# Lab notes: an antibody Fv on the chemotaxis protein CheX

Target, CheX from a Planctomycetaceae bacterium (possibly one domain of it): MTIDTSTMRQIISNVFDEMLGMPTAPLPDPCDDIVCERIVAAIRITGALDKQVVVEAPSQAAISIAETMFACSADELTEEEILDAVGEVVNMIGGNVKGMFEGDSKLSLPDVSEDNGPLNPPAGSEQAVTLVSGQPVLVWWQDLCAASV

Starting antibody Fv, heavy chain (HC) then light chain (LC): VH: EVQLVESGGGVVQPGRSLRLSCAASGFTFSDYSMHWVRQAPGKGLEWVAVIWYDGNNKYYADSVKGRFTISRDNSKSTLYLQMNNLRAEDTAVYYCAREQYPYTDSTYNQNGPLDYWGQGTLVTVSS VL: QSVLTQPPSVSAAPGQKVTISCSGSSSIFRLLSYSWYQQLPGTAPKLLIYDNNKRPSGIPDRFSGSKSGTSATLGITGLQTGDEADYYCGTNLNAKGVWVFGGGTKLTVL

Predicted complex (target, then binder):
């Protein structure tokens, strides 16, 4: 059971453009190393699927997502609300991934953290980068058991 | 050398309109997001509006939303601010400012600081 | 009211050092990078510090910046009479490009 990059880009676009009303655009070329303050949200899909899905959003993009979800200005938000908003994004993406495949699968709760190092998705993971409000949002995914040693 | 030159300021009565211009040179204007920032006499800096590099996304401070319109003409390297229904509270020096990173670099980074500013143009709204 | 709070004024003698603080009103400022602007009397603001602690080309190293939590600090050493100015902190809040600035700090060199 695989998810190709074009399918993931459709899911990302559906979540941001269709569900949140936030414009997306494709990133034309792979980027070199990017270092920025980011919010990282991870979700697991277990059962018939056995996958991890991770969203990495620059802090400024995460704030814009939270502004949209909570219908308030950045200066009215708390850090917790911003982290929760990115958690909801990965939950929506995970739900769309789960809905593509037959069989019983369960979503975990999102695990949300901050990171300021270089982008470094695990070896063997698949990834898609999409511009959300002009900033690069990375989604990567991998098989849970295959990543363990 | 990067230069930003504002014009169009003056004295106007409340309720009237004024259009500011900012002529840009020394960089590829169409690659950069541009801002208006104002400063009332003896007061601090207040952000007014932003327009993205391609002119398709525009955002405003709550204090001016619905009254001011930011725009750009990339073929003329010129930024504009249309100010309608002016109030006494709009009296300020208006600066145009460039956001540091061009679009081609910013697709891999967050938005940058305001690295170049014009010298400003004074708008006075009084009876 | 500004969501970034700065002291209204600071002063020190030539050759001394001074710091200017900038405090964010909410926890979101932990996630953001600060910049600092110098406004000499009768002139436009000029970028002094970006990304919390980086200097643009042409800014002398006696200007420095740091961030801790929701607060940023501008440091100026070897004060000169020409440093007498207003200093503003600011940050870009979101992907849209919305900005906020501190209320400003007047530096007097006595």
């Amino acid at each position: 059971m695989t998810i190709d990059t074009s399918t993931m880009r459709q899911i990302i676009s559906n979540v941001f453009d269709e569900m949140l009303g936030m414009p997306t655009a494709p990133l034309p070329d792979p980027c070199d190393d990017i270092v920025c303050e980011r919010i990282v949200a991870a979700i697991r899909i277990t059962g018939a699927l056995d996958k991890q899905v991770v969203v990495e959003a620059p802090s400024q993009a995460a704030i814009s997502i939270a502004e949209t979800m909570f219908a308030c200005s950045a200066d009215e938000l708390t850090e917790e609300e911003i982290l929760d908003a990115v958690g909801e994004v990965v939950n929506m993406i995970g739900g769309n991934v789960k809905g593509m495949f037959e069989g019983d699968s369960k979503l975990s709760l999102p695990d949300v953290s901050e990171d300021n190092g270089p982008l470094n998705p695990p070896a063997g993971s698949e990834q898609a980068v999409t511009l959300v409000s002009g900033q690069p949002v990375l989604v990567w995914w991998q098989d849970l058991c295959a990543a363990s040693v | 050398e990067v230069q930003l030159v504002e014009s169009g300021g003056g004295v106007v009565q409340p309720g009237r309109s004024l259009r500011l211009s900012c002529a840009a040179s020394g960089f590829t204007f169409s690659d950069y997001s541009m801002h208006w920032v104002r400063q009332a006499p003896g007061k601090g800096l207040e952000w007014v509006a932003v327009i993205w590099y391609d002119g398709n996304n525009k955002y405003y401070a709550d204090s001016v939303k619905g009254r001011f319109t930011i725009s750009r003409d990339n073929s003329k390297s010129t930024l504009y601010l249309q100010m309608n229904n002016l109030r006494a509270e709009d009296t300020a020096v208006y600066y145009c400012a460039r956001e540091q990173y061009p679009y081609t670099d910013s697709t891999y980074n967050q938005n940058g600081p305001l690295d170049y500013w014009g010298q400003g143009t004074l708008v006075t709204v009084s009876s | 009211q500004s969501v970034l709070t700065q002291p209204p004024s600071v002063s020190a003698a030539p050759g001394q050092k001074v710091t200017i603080s900038c405090s964010g009103s909410s926890s979101i400022f932990r996630l953001l990078s600060y910049s600092w602007y110098q406004q000499l009397p009768g002139t436009a603001p000029k970028l002094l510090i970006y990304d919390n602690n980086k200097r643009p080309s042409g800014i002398p190293d006696r200007f420095s910046g740091s961030k801790s939590g929701t607060s940023a600090t501008l440091g100026i050493t070897g004060l000169q009479t020409g440093d007498e100015a207003d200093y503003y902190c600011g940050t870009n809040l979101n992907a849209k490009g919305v900005w906020v600035f501190g209320g400003g700090t007047k530096l007097t060199v006595l």

CheX proteins are known as phosphatases of the bacterial chemotaxis pathway. Everything said here about structure or binding is computed; none of it has been measured. Residues are numbered sequentially along each chain as shown.

The site joins a loop, L27 to E37 of the target, to a helical stretch around S59 to E67 and a second helical patch at A74, E79 and I82. Strand residues I39, P58, E114 and Q135 fill the space between. In the starting model, HC CDR-H3 covers the loop with Y108 and reaches Q60 with Q110 and N111. LC CDR-L1 sets R30 against E79 and E114, while CDR-L3 runs along the Q60 helix. The starting design is the first incumbent.

## HC CDR-H3 over the target's loop

The first variant carries HC T107N. T107 sits in CDR-H3 and makes only light contact with the target's L27, L131 and P136. Swapped into the incumbent, the T107N change is predicted to impair binding severely, so the incumbent stays. The model finds no reliable placement for N107. One possible reason is that N is more polar than T, a poor match for the target's L27, L131 and P136.

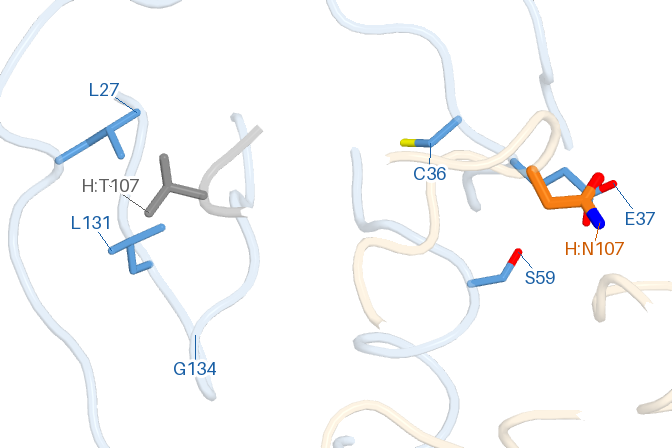
Close-up of HC T107N laid onto the earlier design's pose, with the old side chain gray, the new one orange and target residues L27, C36, E37, S59, L131 and G134 blue. Each close-up shows one of several predicted models, with close polar atoms joined by dashes; some don't hold up in repeat predictions, and the text doesn't count them.

The next variant pairs HC Y108N with LC A95L. Y108 lies against the target's L27, C31 and I34. A95, in CDR-L3, shares a backbone-to-backbone H-bond with Q60, makes another backbone H-bond to S64, and touches Q135. The Y108N/A95L variant should bind the target far less tightly than the incumbent, which is kept. Neither new residue is placed with confidence. N108 lacks the aromatic ring that covered the loop, a likely part of the loss, but the two mutations cannot be separated here.

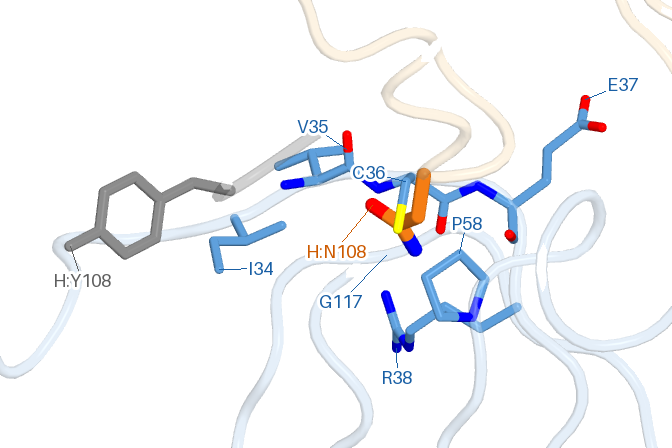
Close-up of HC Y108N laid onto the earlier design's pose, with target residues I34, V35, C36, E37, R38, P58 and G117 drawn.

## LC loops along the target's helices

LC L93W changes a CDR-L3 residue that rests on the target's A74. If the binder is given L93W, it will likely bind the target far worse, and the incumbent is unchanged. W93 still meets A74 and adds D75, but HC Y108 loses its contact with C31. The larger ring may be too bulky for this spot, shifting the fit elsewhere.

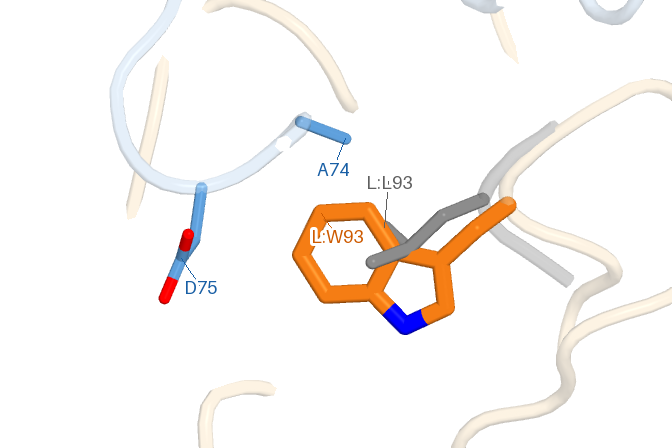
Close-up of LC L93W, with target residues A74 and D75 drawn.

LC N92L/A95L alters two more CDR-L3 positions. N92 contacts the target's Q60 and makes a backbone H-bond to it; A95 holds the Q60, S64 and Q135 contacts described above. Swapped into the incumbent, the N92L/A95L change is predicted to impair binding severely and is not carried forward. The model settles on no dependable position for either leucine. Two larger, greasy side chains may crowd a stretch that relies on close backbone contact, though the blame cannot be divided between them.

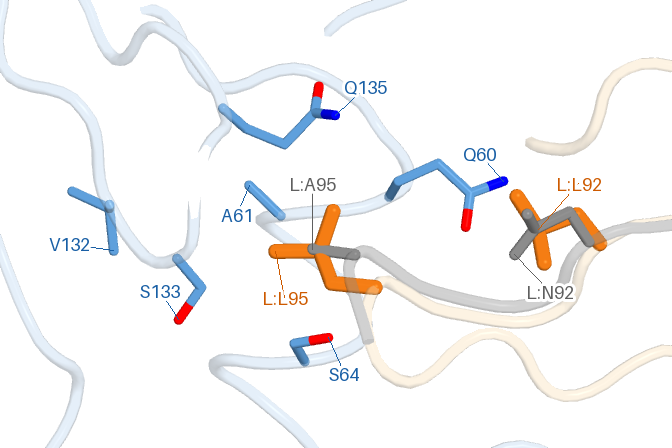
Close-up of LC N92L and A95L, with target residues Q60, A61, S64, V132, S133 and Q135 drawn.

LC R30D falls in CDR-L1, where R30 forms salt bridges with the target's E79 and E114. The R30D variant should bind the target far less tightly than the incumbent, which remains in place. D30 has no trustworthy modelled contacts. The likely reason is charge: a negative side chain now faces two glutamates that the arginine had paired with.

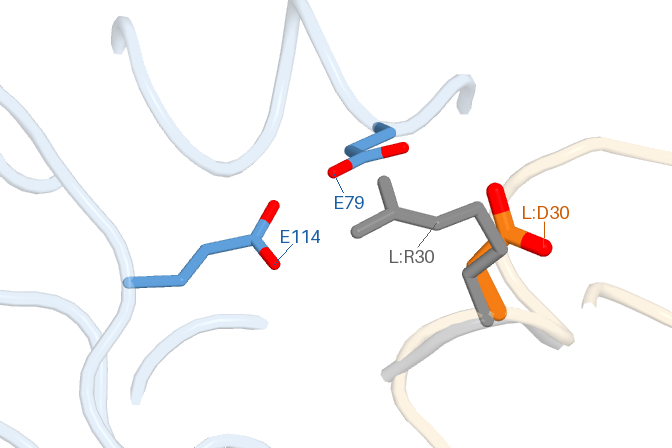
Close-up of LC R30D laid onto the earlier design's pose, with target residues E79 and E114 drawn.

LC L93V/W99F returns to CDR-L3. L93 rests on the target's A74, while W99 has no steady contact with the target. If the binder is given L93V/W99F, it will likely bind the target better, and both mutations enter the incumbent. V93 keeps A74, and F99 still has no steady target contact. Elsewhere, HC Q110 gains C36 and the LC S26 side chain gains an H-bond to the backbone of L77, while HC Y108 gives up L27. The smaller V93 may allow a closer fit, but the contribution of W99F is unresolved.

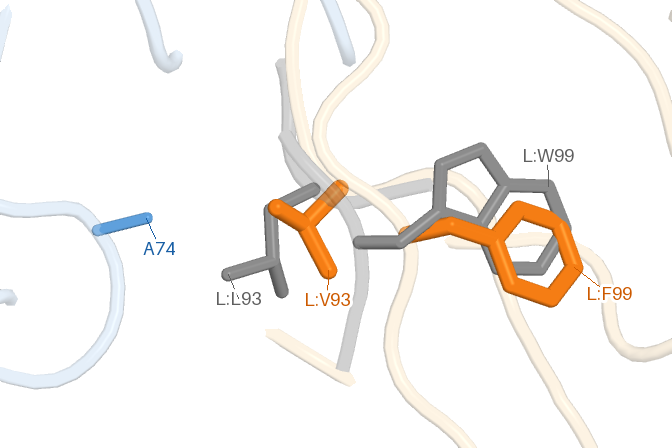
Close-up of LC L93V and W99F, with target residue A74 drawn.

## The CDR-H3 tip and its LC neighbors

HC T104G/Y108A changes two CDR-H3 residues. T104 only grazes the target's D29. In the present incumbent, Y108 has backbone-to-backbone H-bonds with D33 and V35 and rests on I34, P58 and P136. Swapped into the incumbent, the T104G/Y108A change is predicted to impair binding, so neither mutation is kept. G104 has no steady contact and A108 keeps only a light touch on P136. HC W52 also loses G134, and the Q110 side chain loses its H-bond to the backbone of E37. Loss of the aromatic surface at 108 is a likely contributor.

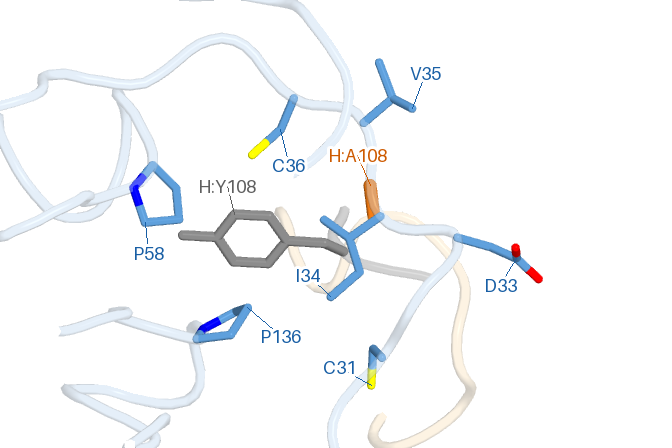
Close-up of HC Y108A, with target residues C31, D33, I34, V35, C36, P58 and P136 drawn.

LC I28R/N94L spans CDR-L1 and CDR-L3. I28 sits among the target's A74, L77, T78 and I82; N94 contacts I63 and H-bonds to E67. The I28R/N94L variant should bind the target far less tightly than the incumbent, which stands. Neither replacement is placed reliably. The pair appears mismatched to its surroundings, with a charge put into a largely greasy patch and a greasy side chain put where an H-bond was made, but the two effects are not isolated.

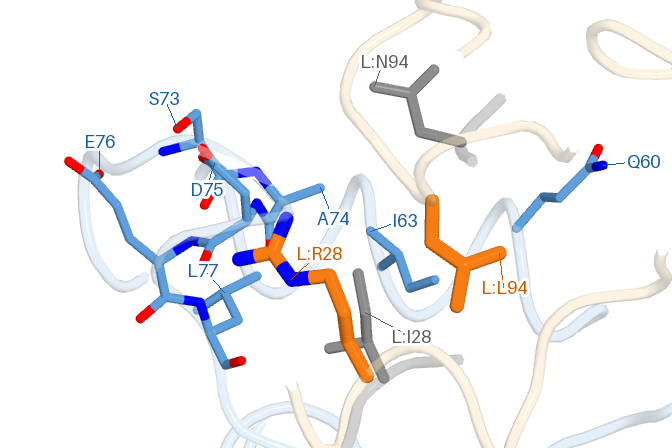
Close-up of LC I28R and N94L laid onto the earlier design's pose, with target residues Q60, I63, S73, A74, D75, E76 and L77 drawn.

HC N109T is a single mutation beside Y108. N109 has only slight contact with the target's V35. If the binder is given N109T, it will likely bind the target better, and T109 joins the incumbent. Its side chain now makes an H-bond to the backbone of V35. Y108 regains L27, and the Q110 side chain exchanges an H-bond to the backbone of E37 for one to that of S59. The new H-bond at V35 is the simplest explanation.

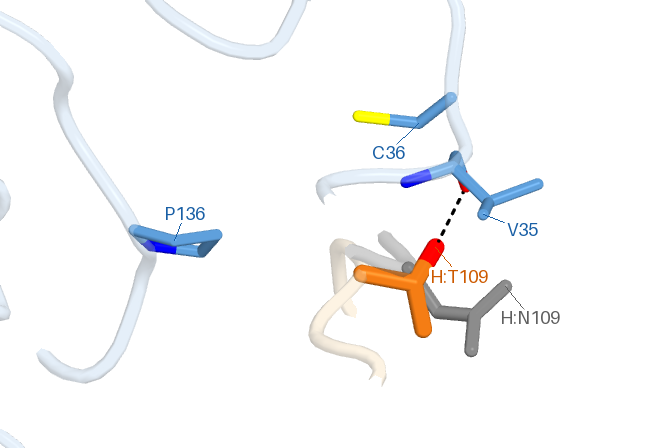
Close-up of HC N109T, with target residues V35, C36 and P136 drawn.

## Around the target's Q60 helix

HC W52Y/Q110L joins CDR-H2 to CDR-H3. W52 rests on the target's S133. Q110 touches C36, P58 and Q60, and its side chain H-bonds to the backbone of S59 and Q60. Swapped into the incumbent, the W52Y/Q110L change is predicted to impair binding severely, and the incumbent holds. Y52 keeps a weak contact with S133. L110 reaches C36, P58 and Q135 but makes no H-bonds, as expected of a nonpolar side chain. That loss probably matters, though W52Y may share the cost.

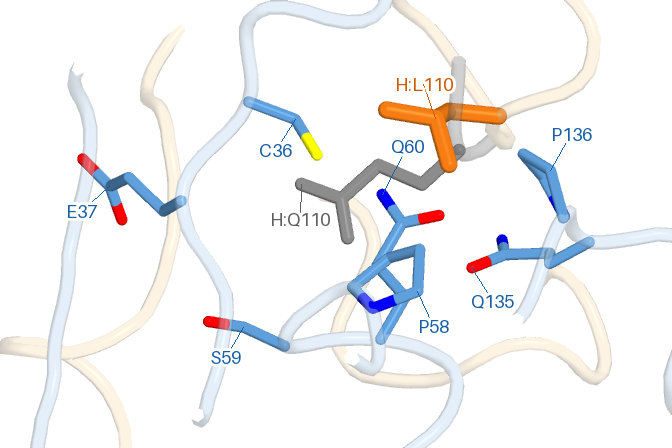
Close-up of HC Q110L, with target residues C36, E37, P58, S59, Q60, Q135 and P136 drawn.

LC V93Y/K96H returns to CDR-L3. V93 now lies lightly against the target's Q60 and I63, and K96 lightly against S64 and E67. The V93Y/K96H variant should bind the target far less tightly than the incumbent, so both residues stay as they were. Y93 moves onto A74, H96 keeps only S64, and HC Q110 loses its H-bonds to S59 and Q60. The bulk of Y93 may disturb the neighboring fit, but K96H is a confounder.

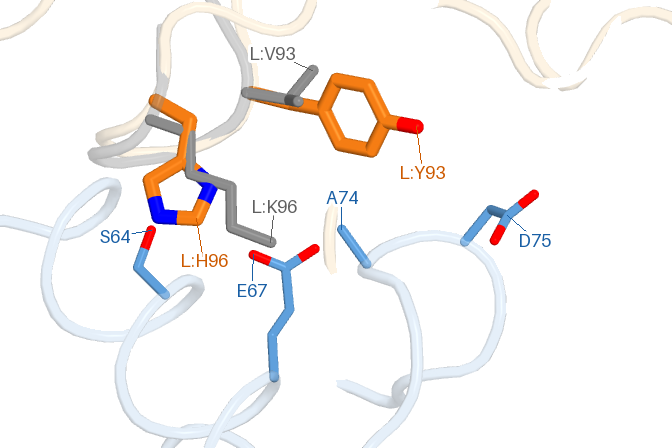
Close-up of LC V93Y and K96H, with target residues S64, E67, A74 and D75 drawn.

## HC Y108 and LC L31

HC Y108G tests the CDR-H3 tyrosine alone. Y108 now covers the target's L27, P28, C31 and P136, its side chain H-bonds to the backbone of D29, and its backbone pairs with D33 and V35. If the binder is given Y108G, it will likely bind the target far worse, and Y108 is retained. The model gives G108 no credible placement. Glycine has no side chain to replace the ring or its H-bond, which fits the size of the loss.

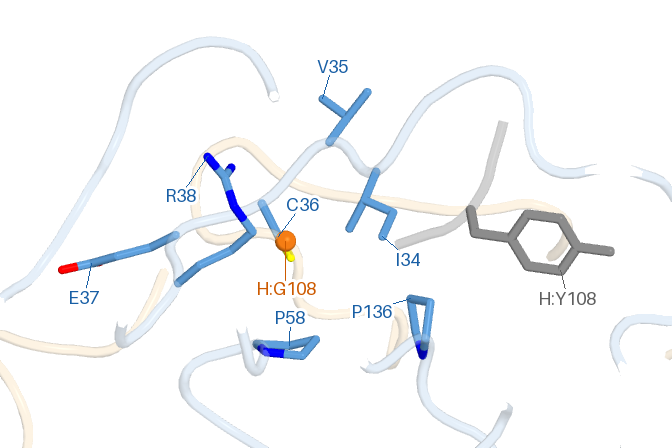
Close-up of HC Y108G laid onto the earlier design's pose, with target residues I34, V35, C36, E37, R38, P58 and P136 drawn.

HC Y108L/LC L31I changes one residue in each chain. Y108 has the contacts just described; L31, in CDR-L1, touches the target's I39, E79, I82 and E114 and makes a backbone H-bond to S59. Swapped into the incumbent, the Y108L/L31I change is predicted to impair binding severely, and it is set aside. L108 keeps L27, C31 and P136 but none of the H-bonds. I31 keeps the S59 H-bond, gains I63 and loses E79. Leucine is greasy enough for the loop but cannot replace the tyrosine's polar contact, a plausible part of the loss.

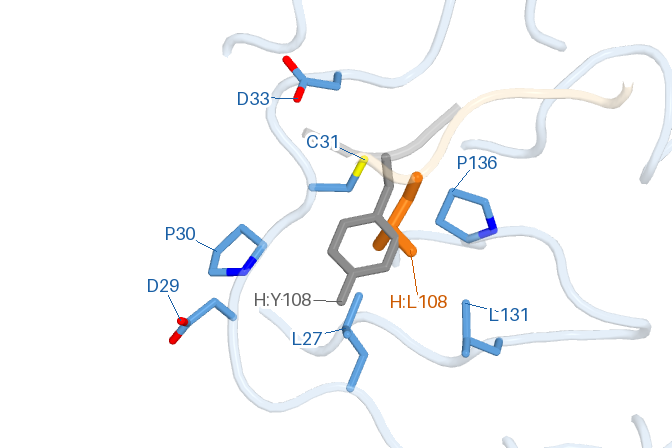
Close-up of HC Y108L, with target residues L27, D29, P30, C31, D33, L131 and P136 drawn.

LC L31I then appears by itself, against the same L31 contacts. The L31I variant should bind the target less tightly than the incumbent, which is unchanged. I31 keeps its S59 H-bond but loses I39 and E79, and LC I28 loses L77 and I82. New links to E37 from L32 and K67 do not appear to compensate. The branched side chain may fit this pocket less well. The drop is smaller than for the pair, suggesting that Y108L carries a cost of its own.

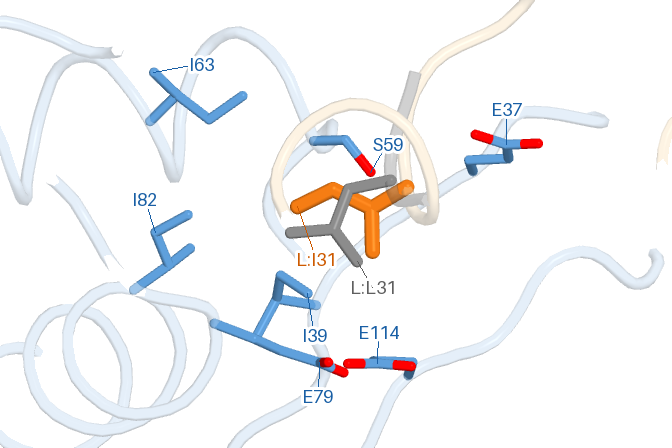
Close-up of LC L31I, with target residues E37, I39, S59, I63, E79, I82 and E114 drawn.

LC L31F/N94A combines CDR-L1 and CDR-L3. L31 is as before; N94 contacts the target's I63 and H-bonds to E67. If the binder is given L31F/N94A, it will likely bind the target far worse, and the incumbent remains. F31 keeps every L31 contact and adds L83, whereas A94 exchanges I63 and E67 for Q60. HC Y108 loses L27, and Q110 loses C36 and P58. Alanine cannot make the side-chain H-bond to E67, one likely factor, but F31's larger ring may also disturb the fit.

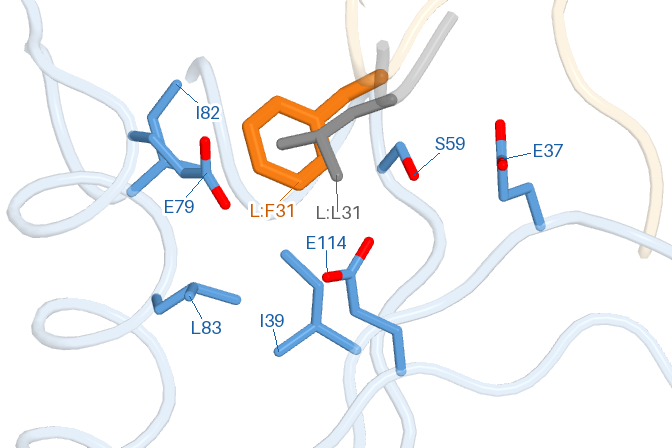
Close-up of LC L31F, with target residues E37, I39, S59, E79, I82, L83 and E114 drawn.

## The HC edge near the target's D29

HC S33N/D105R changes CDR-H1 and CDR-H3. Neither S33 nor D105 has a steady contact with the target. Swapped into the incumbent, the S33N/D105R change is predicted to boost binding, and both mutations are carried forward. N33 still makes no steady contact, while R105 comes lightly against D29 and P30. Replacing a negative charge with a positive one near the acidic D29 may help; the contacts offer no explanation for any effect of S33N.

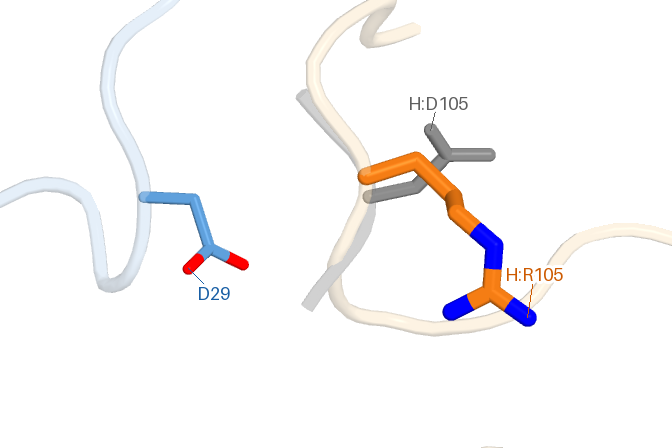
Close-up of HC D105R, with target residue D29 drawn.

## The assembled interface

The last incumbent is the overall best, predicted to bind far better than the starting design. It carries LC L93V/W99F and HC S33N/D105R/N109T, and its modelled interface is confident.

Final design, HC then LC: VH: EVQLVESGGGVVQPGRSLRLSCAASGFTFSDYNMHWVRQAPGKGLEWVAVIWYDGNNKYYADSVKGRFTISRDNSKSTLYLQMNNLRAEDTAVYYCAREQYPYTRSTYTQNGPLDYWGQGTLVTVSS VL: QSVLTQPPSVSAAPGQKVTISCSGSSSIFRLLSYSWYQQLPGTAPKLLIYDNNKRPSGIPDRFSGSKSGTSATLGITGLQTGDEADYYCGTNVNAKGVFVFGGGTKLTVL

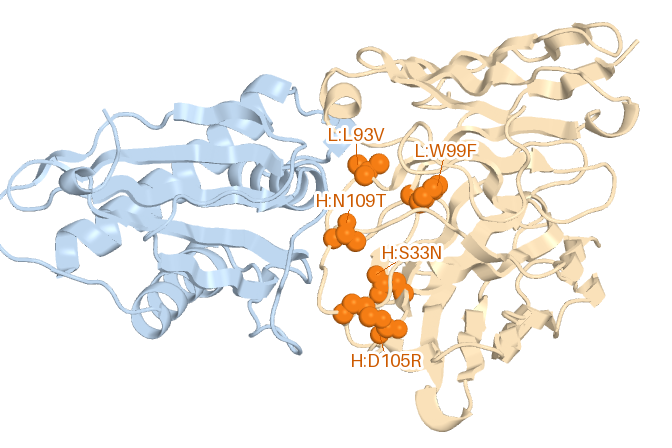
The whole final complex, with the target pale blue, the binder pale orange and the side chains that differ from the start shown as orange spheres.

## What this target wants from a binder

The predictions favor a CDR-H3 that covers the target's L27 to V35 loop, with an aromatic, H-bonding tyrosine at HC 108. N, A, G and L all fare worse there, although only G was tried alone. T at 109 is favored for its H-bond to V35, and T at 107 over N. At 110, a polar Q that H-bonds to the backbone of S59 and Q60 looks preferable to L, with some doubt because W52 changed too.

On the light chain, the clearest need is a positive residue at 30, facing E79 and E114; a negative one there is best avoided. L suits 31 better than I, while F remains uncertain. The predictions also lean toward a greasy residue at 28, an H-bonding N at 94 and a small A at 95, all drawn from paired mutations. At 93, a compact V appears to suit the site, and bulky aromatics are a risk. Near D29, positive charge at HC 105 is a reasonable choice, though its benefit is not separated from that of S33N.